# Tuning a nanobody against a THAP4-like β-barrel

The starting design is a nanobody that sits across the strands and adjoining loops of its target, a THAP4-like heme-binding β-barrel domain-containing protein from Pseudomonadota.

Target: MFTLDQFRQLAFLQGRWTGDGPDGTPFFEEYAFVDASTLRSTRYADARFAEATDSSTVAFADGIVTSTWNGFSWRASAIGADAAAFEPVEAPSAFSWSRGPDDTLEVVQRWSDDQGRPQQYTLVLRRIRD

Starting design: EVQLQESGGGLVQAGGSLRLSCAASGSISSYIAVGWYRQAPGKQREVVAVIASDGKIIYVDSVKGRFTISRDNAKNTVYLQMNSLKPEDTAVYYCNVEGFYGGIGSEWGKGTLVTVSS

Predicted complex (target, then binder):
């Protein structure tokens, strides 16, 4: 069970970020609290952050922190001031965020391959300053 | 980078069937998952069915028992067999790989329109 204060530790995500997706195409993402119990992730078409193309939410309710995107869902297993981990509820992978050096954000996805072997992918996002 | 092309949409009466195909330009077996999404007018895009790398299949509740997802790794193709179609299934259907958290796998294509008339 999480408290609201623990959920609010996700503040390390706030801001605008860019990284390269699996195909090498850059993506642009903003995390912002939209109220005390909800963090929104918004994807933008380019570095102007003017045209939203997708969104997801991380929400606190009743001691549970849930991430949702396009009908997929995850539940938080750990939240701290510089890292958070999510396990699938209705999703094919687990994911985590952690702060890296030089104001970066590391995102790890973890899953099992068709032989049950653990697999993971790491993306390094860099903050975009206005 | 894998390229994905959806096909097989069309107009069908309620109770009918359609089979969608998703042809990939290369191997999809190294991605976290591959599957089908849909977006009805005025609604958010939602997952319909996916096959995870480990073979686990996830369906949204509204299509369970009516839709079947399958893949042919030799052909780099994913299929969605849609039976007992309802007007509520009307949407543009998209194929994508699950590459990275929140659907970052490949660019969303144009999709294939499925219209189910009553």
């Amino acid at each position: 069970m999480f408290t609201l204060d623990q959920f609010r530790q996700l503040a390390f995500l706030q801001g605008r970020w860019t990284g390269d997706g699996p195909d090498g195409t850059p993506f642009f993402e903003e995390y912002a609290f939209v109220d005390a119990s909800t963090l929104r992730s918004t994807r933008y078409a380019d570095a102007r952050f003017a045209e939203a193309t997708d969104s997801s939410t991380v929400a606190f309710a009743d001691g549970i922190v849930t991430s949702t995107w396009n009908g997929f869902s995850w539940r938080a297993s750990a939240i701290g001031a510089d890292a958070a981990a999510f396990e699938p509820v209705e999703a094919p992978s687990a994911f985590s965020w952690s702060r890296g050096p030089d104001d970066t954000l590391e995102v790890v996805q973890r899953w099992s391959d068709d032989q049950g072997r653990p697999q993971q992918y790491t993306l390094v996002l860099r903050r975009i300053r206005d | 980078e894998v390229q994905l092309q959806e096909s097989g949409g069309g107009l069908v009466q309620a109770g009918g069937s359609l089979r969608l195909s998703c042809a990939a330009s290369g191997s999809i077996s190294s991605y976290i998952a591959v599957g089908w999404y849909r977006q009805a007018p005025g609604k958010q895009r939602e997952v319909v069915a996916v096959i995870a790398s480990d073979g686990k299949i996830i369906y949204v509740d509204s299509v369970k028992g009516r839709f079947t997802i399958s893949r042919d790794n030799a052909k780099n193709t994913v299929y969605l067999q849609m039976n007992s179609l309802k007007p509520e299934d009307t949407a543009v259907y998209y194929c994508n790989v699950e590459g990275f958290y929140g659907g970052i796998g490949s660019e969303w294509g144009k999709g294939t329109l499925v219209t189910v008339s009553s």

Numbering runs sequentially along each chain, not by an antibody scheme. The binder's CDR1 and CDR2 gather around target P92, and CDR2 pairs its backbone with target S112 and D114. CDR3 reaches across the strands, while framework V47 rests on target N70 to F72. All structures and outcomes here are computed, not measured.

## Trial 1

Q: Binder A33 rests on target P92, and binder I104 on target F27. What do A33I and I104M do?

A: The pair scores below the starting design. Neither new residue can be placed reliably, so contacts cannot show which change is responsible.

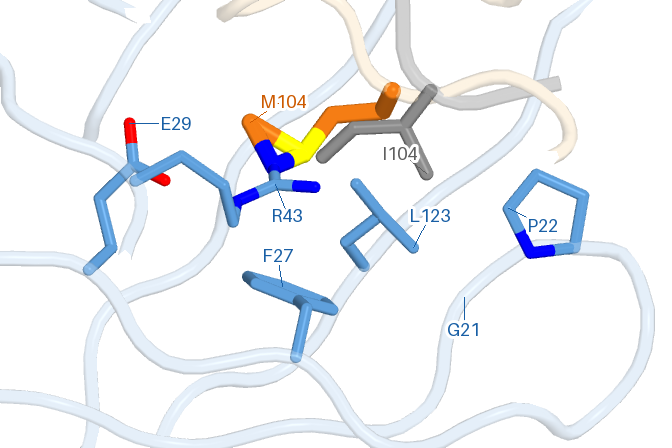
I104M near target F27 and R43, with the old side chain gray, the new one orange and target residues blue. Dashes in these pictures mark polar contacts in a single prediction; the text follows the consensus of the predictions, so the two can differ.

## Trial 2

Q: In CDR2, S53 shares a backbone hydrogen bond with target D114. How does S53A fare?

A: It is predicted to improve binding and is carried forward. Alanine keeps the bond and also lies against target D113, suggesting that this spot needs the backbone and has little use for a hydroxyl.

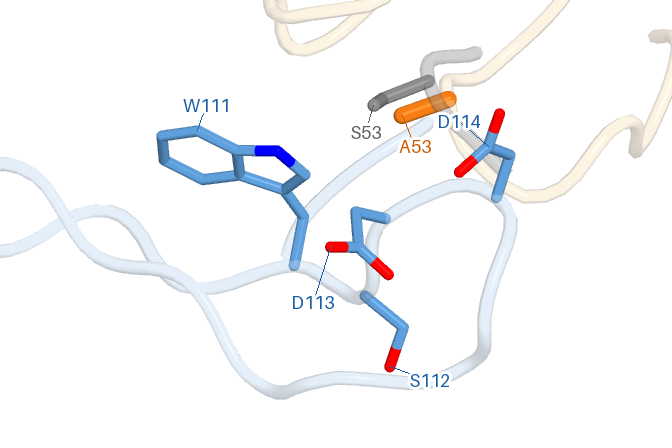
S53A beside target D113 and D114.

## Trial 3

Q: E98 in CDR3 has no consistent target contact. What follows from E98Q?

A: The design comes out behind in the prediction. Q98 only grazes target W69, F72 and P92. Binder Y37 gains contact with target N70, while binder A53 leaves target D113. These shifts do not clearly explain the loss.

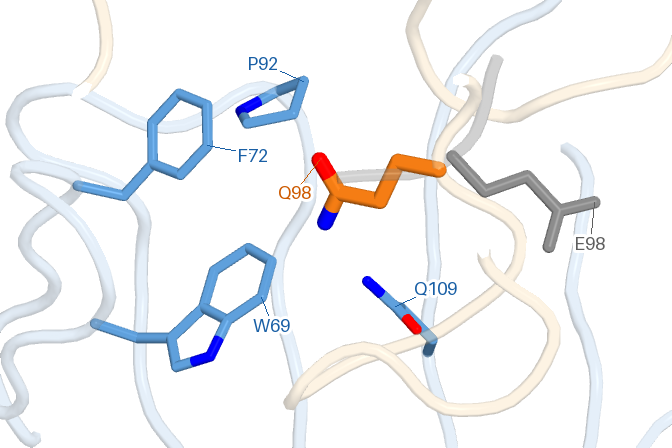
E98Q near target W69, F72 and P92.

## Trial 4

Q: In the best design so far, CDR3's I104 leans on target R43. What does I104N do?

A: The prediction is about level, and isoleucine stays. Asparagine finds no lasting partner, so the contact it gives up probably contributes little.

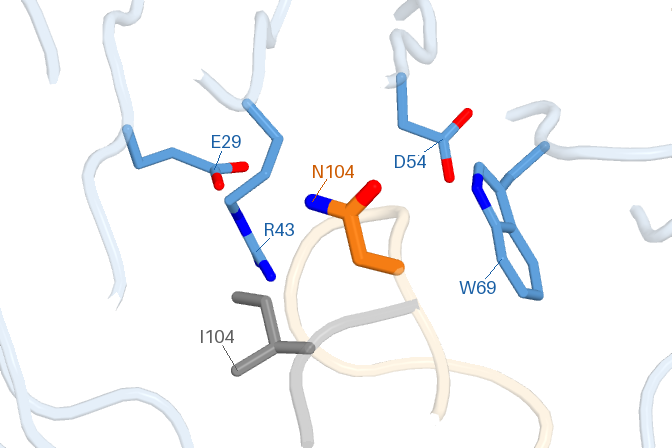
I104N near target R43 and W69, with the old binder laid onto the new pose.

## Trial 5

Q: Binder D54 pairs backbones with target S112. Binder Y101 hydrogen-bonds to target Y31 and lies against W97, V107, Q109 and L123. What about D54K with Y101M?

A: This scores far below the best design so far, with neither residue placed reliably. Losing the aromatic ring, reversing the charge, or both could be the cause.

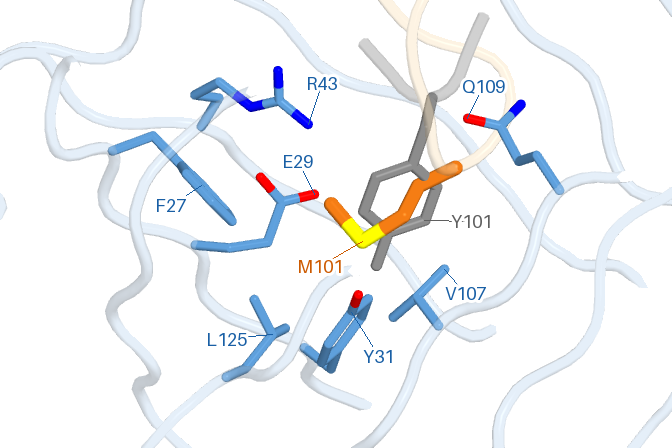
Y101M among target Y31, V107 and Q109.

## Trial 6

Q: I58 in CDR2 touches target E90 and A91. What happens with the shorter side chain of I58V?

A: The change is predicted to impair binding. Valine touches target F72 instead, and binder V47 loses its backbone bond to target N70. Isoleucine's extra carbon may help it reach the E90 region.

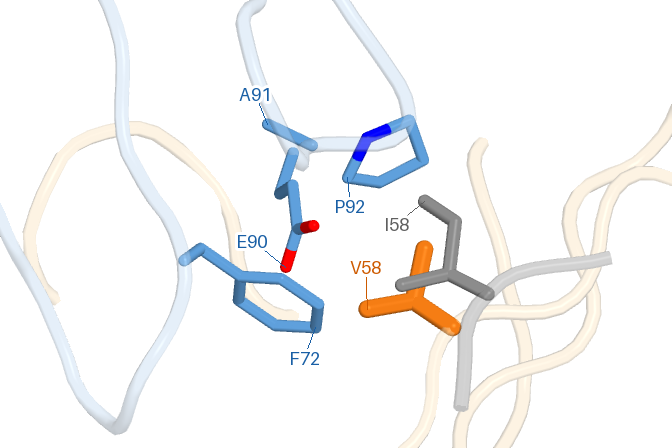
I58V beside target F72, E90 and A91.

## Trial 7

Q: CDR2's K56 brushes target V89 and A91, while CDR3's S106 has no regular partner. How do K56R and S106D fare?

A: They come out ahead in the prediction, and both are kept. R56 hydrogen-bonds to the backbone of target A91 and P92, while D106 remains unengaged. Binder Y37 meets target N70, and binder A53 leaves target D113. Arginine's guanidinium suits exposed carbonyls, a plausible source of the gain, though neither change is tested alone.

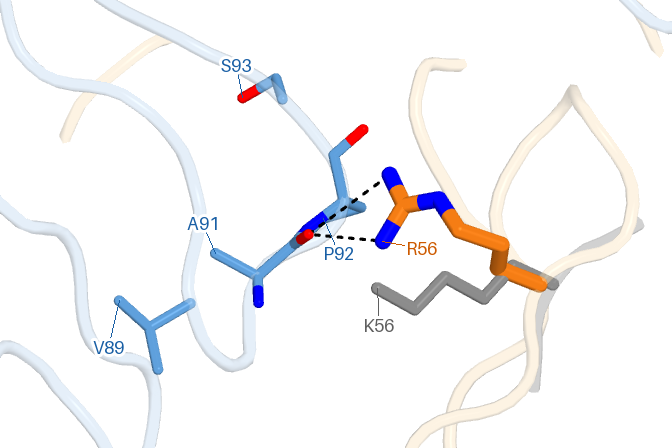
K56R beside target A91 and P92.

## Trial 8

Q: CDR1's I32 nestles against target P92, Q109 and W111, and binder D54 pairs with target S112. What do I32T and D54N do?

A: Together they are predicted to diminish binding sharply. T32 retains only W111, and binder R56 loses its bond to target A91, although N54 still holds S112. A smaller, polar residue at 32 probably covers the patch poorly, but the lost charge at 54 may also count.

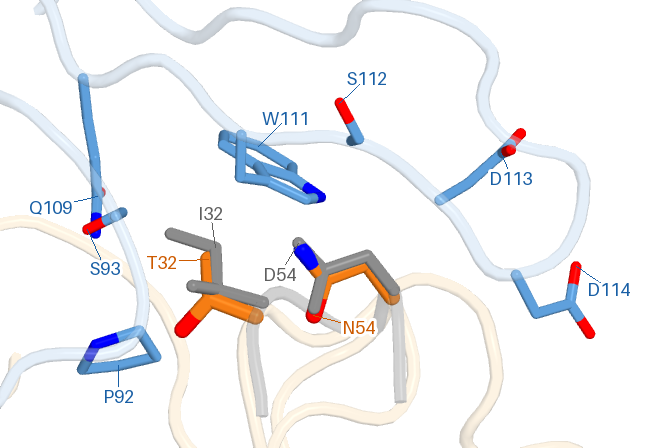
I32T and D54N near target P92, W111 and S112.

## Trial 9

Q: CDR3's Y101 now lies against target F95, V107 and Q109. What is the effect of Y101R?

A: It scores below the best design so far. Arginine hydrogen-bonds to target S56 and S67 and touches W74, F95 and Q109, and binder Q44 gains bonds to target S55. The new polar contacts apparently cannot replace an aromatic ring against hydrophobic V107.

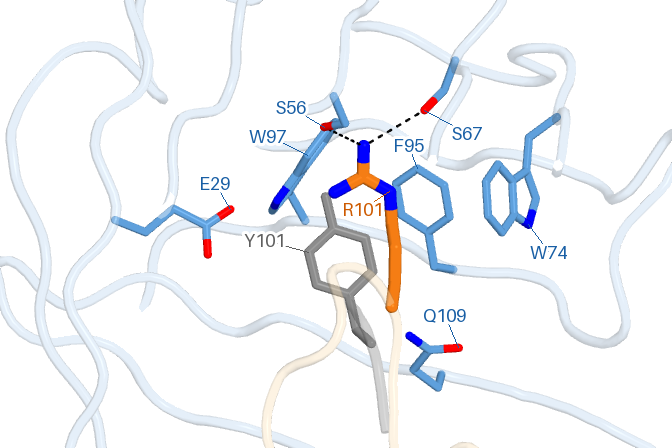
Y101R among target S56, S67, W74 and F95.

## Trial 10

Q: In CDR3, F100 sits against target P22 and Y121, and G102 makes a backbone hydrogen bond to target R43. What about F100Y with G102K?

A: The pair is predicted to boost binding and is carried forward. Y100 keeps the same partners. K102 keeps the R43 bond, hydrogen-bonds to target S41 and S56, and lies along W69. Binder A53 also regains target D113. Lysine seems suited here, offering a hydrocarbon stem to tryptophan and an amine to the serines, though the gain belongs to the pair.

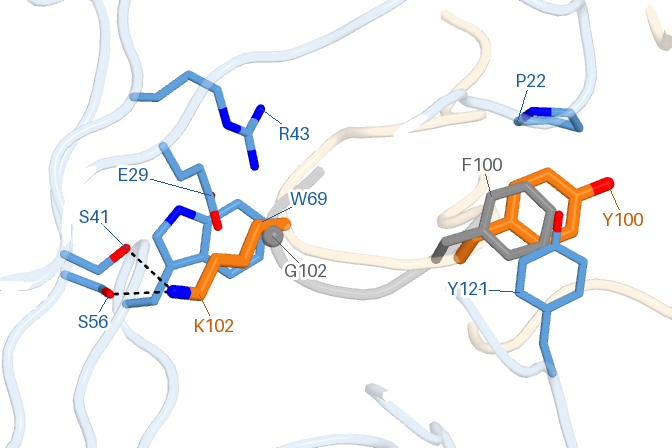
G102K and F100Y with target P22, S41, S56, W69 and Y121.

## Trial 11

Q: Binder R56 bonds to target A91 and P92, and binder K102 engages target S41, R43, S56 and W69. How do R56E and K102L fare?

A: They come out behind in the prediction. E56 disengages, and L102 keeps only the backbone bond to R43. Neither new side chain normally donates hydrogen bonds, which could explain the loss.

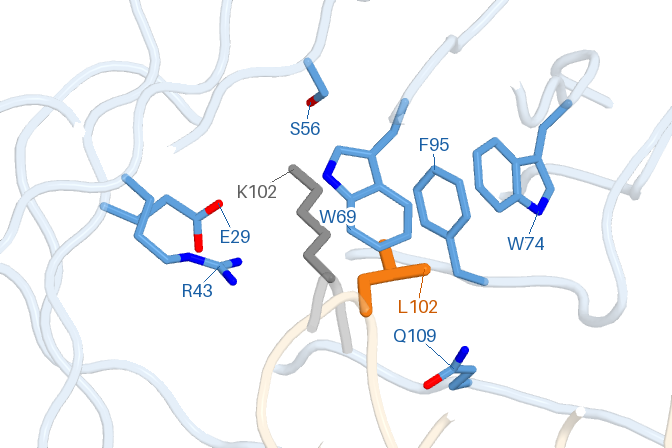
K102L near target R43, S56 and W69.

## Trial 12

Q: In CDR2, D54 holds target S112 and R56 holds target A91 and P92. What follows from D54T with R56Y?

A: The design scores far below the best design so far. T54 touches S112 without the backbone bond, and Y56 merely skims target V89 to A91. Binder A53 loses its bond to target D114, and binder I32 leaves target Q109. Together the changes seem to loosen CDR2's backbone pairing.

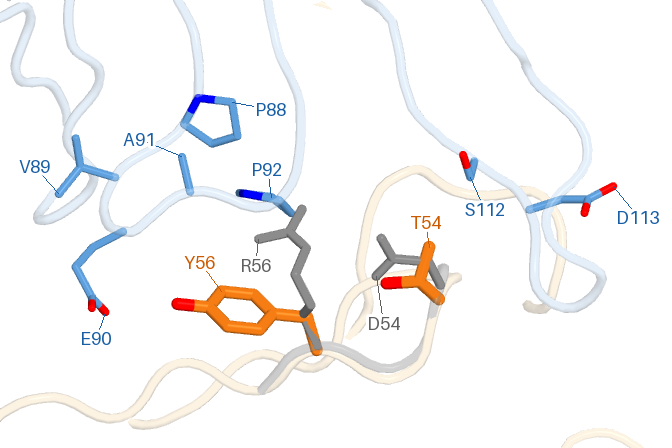
R56Y and D54T near target V89 to P92 and S112.

## Trial 13

Q: Binder I58 fits against target F72, E90, A91 and P92, while CDR3's G105 grazes target P22. What do I58N and G105D do?

A: They are predicted to impair binding greatly. N58 retains only E90, and D105 meets P22 but sits near the negative charge of target D23. Lost hydrophobic contact and charge repulsion are both plausible causes.

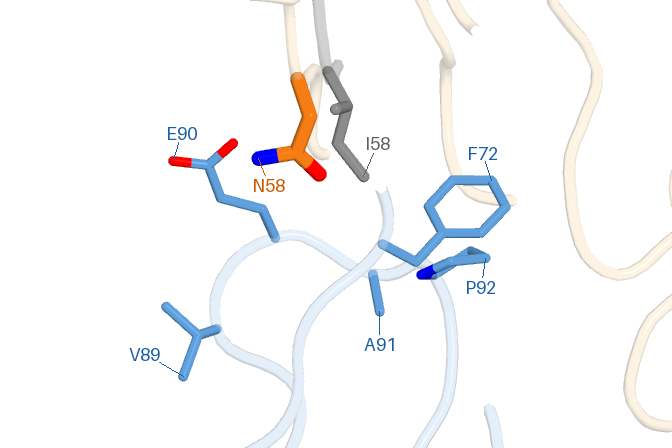
I58N beside target F72, E90, A91 and P92.

## Trial 14

Q: CDR1's S30 brushes target W111, and binder Y100 rests on target P22 and Y121. What about S30K with Y100F?

A: Predicted binding is essentially unchanged, and neither is kept. K30 stays peripheral, while F100 keeps both partners and adds a backbone bond to target Q109. The tyrosine hydroxyl looks dispensable, which points indirectly to K102 in trial 10.

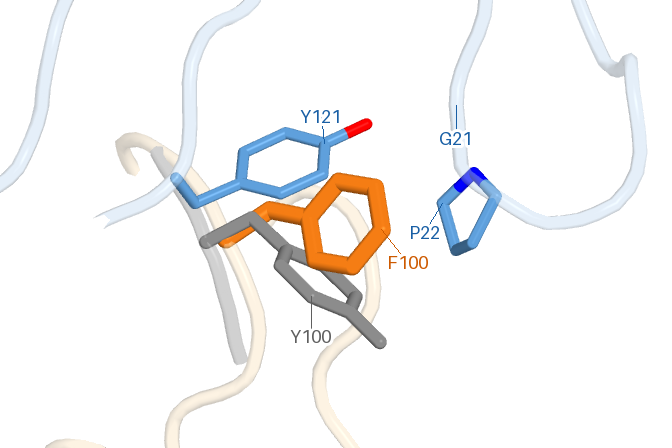
Y100F beside target P22 and Y121.

## Trial 15

Q: G103 in CDR3 makes only glancing contact with target W69. How does G103W fare?

A: It is predicted to diminish binding. Tryptophan covers target G21, P22, F27 and R43, but binder I104 shifts from target F27 and R43 to W69, and binder Y101 trades target L123 for F95. The bulky ring appears to gain its contacts by displacing its neighbors.

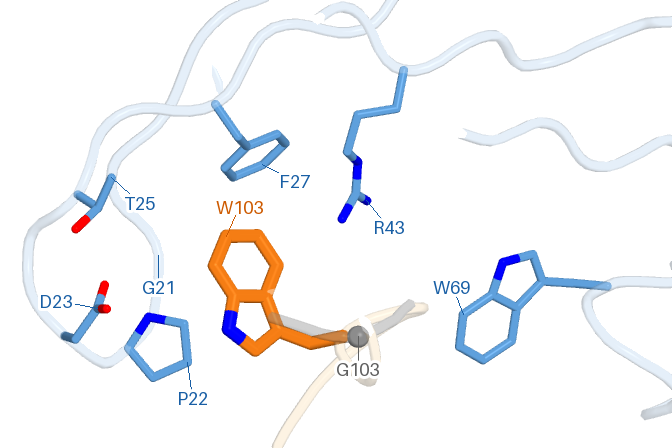
G103W among target G21, P22, F27 and R43.

## Trial 16

Q: Binder S30 skims target W111, and binder D54 pairs with target S112. What happens with S30N and D54E?

A: The prediction is roughly a tie, so the best design so far stands. Both positions keep their contacts, though binder R56 loses its bond to target P92. Retaining the negative charge at 54 may help, but that position is never changed alone.

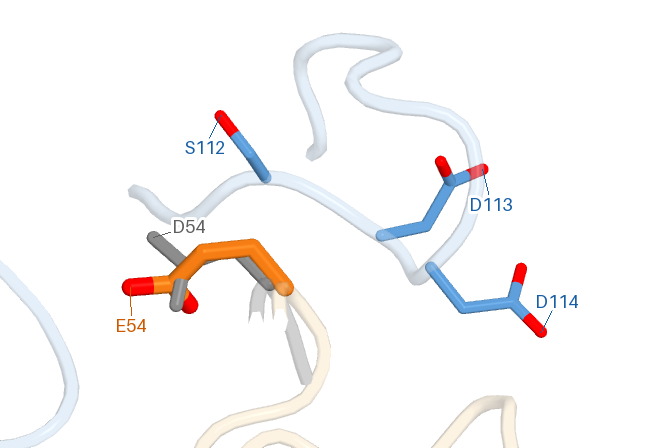
D54E beside target S112, D113 and D114.

## Trial 17

Q: In CDR3, E98 lightly touches target F72 and P92, and Y100 lies on target P22 and Y121. What do E98Y and Y100S do?

A: They score about level with the best design so far and are not kept. Y98 settles against target W69, F72 and P92, while binder V47 leaves F72. S100 loses P22, keeps Y121 and gains a backbone bond to target Q109. An aromatic ring gained at one position may offset the ring lost at the other.

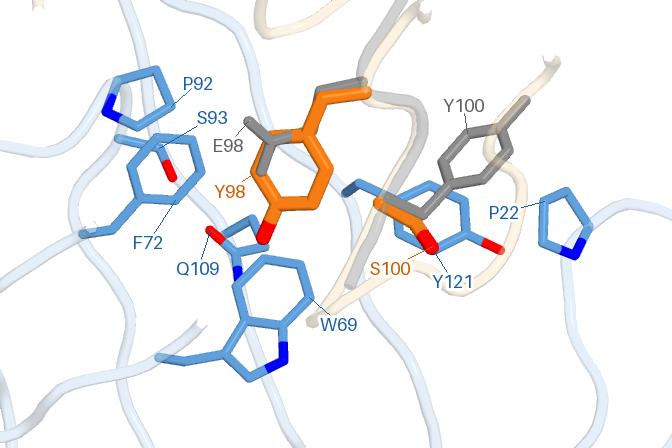
Y100S and E98Y with target P22, W69, F72, P92 and Y121.

## Trial 18

Q: CDR1's S29 grazes target D114. Binder Y101 hydrogen-bonds to target E29 and Y31 and rests on V107 and L123. What about S29H with Y101E?

A: The pair comes out far behind in the prediction. H29 has no lasting partner. E101 bonds to target Q109 and keeps L123, but loses target E29, Y31 and V107. A carboxylate probably fits poorly in this partly hydrophobic site beside an acidic residue, though its effect is not isolated.

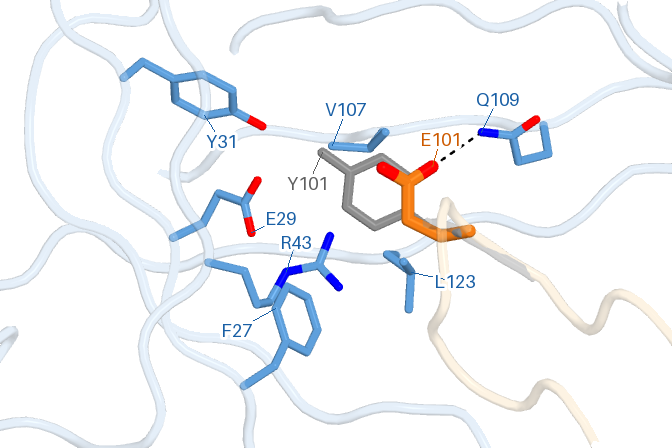
Y101E among target E29, Y31, Q109 and L123.

## What this target wants

The best design overall comes from trial 10. It carries S53A, K56R, F100Y, G102K and S106D, scores far above the start, and has a confidently predicted interface.

Final design: EVQLQESGGGLVQAGGSLRLSCAASGSISSYIAVGWYRQAPGKQREVVAVIAADGRIIYVDSVKGRFTISRDNAKNTVYLQMNSLKPEDTAVYYCNVEGYYKGIGDEWGKGTLVTVSS

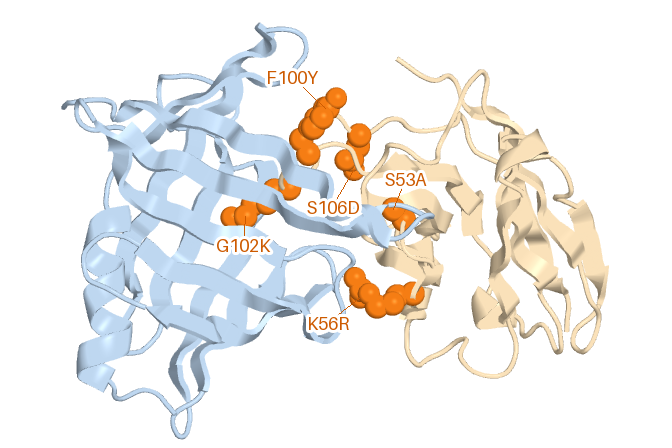
The final complex, with the target pale blue, the binder pale orange and side chains that differ from the start as orange spheres.

Around target F72, P92 and W111, the predictions favor hydrophobic cover, notably from isoleucines at binder 32 and 58. They also favor a CDR2 that bonds to the target's backbone, with alanine at 53 and an acidic residue at 54 along target S112 to D114, and arginine at 56 reaching target A91 and P92.

On the strands, they favor tyrosine at binder 101, glycine over tryptophan at 103, and lysine at 102 reaching target S41 and S56. Binder positions 30, 100 and 104 appear more tolerant. The preferences at 32, 54, 56 and 102 rest on paired changes and are less certain.

The predictions argue against a charged residue at binder 101, smaller or polar residues at 32 and 58, glutamine at 98, and possibly an acid near target D23. They also disfavor added bulk that pushes neighboring residues off their contacts.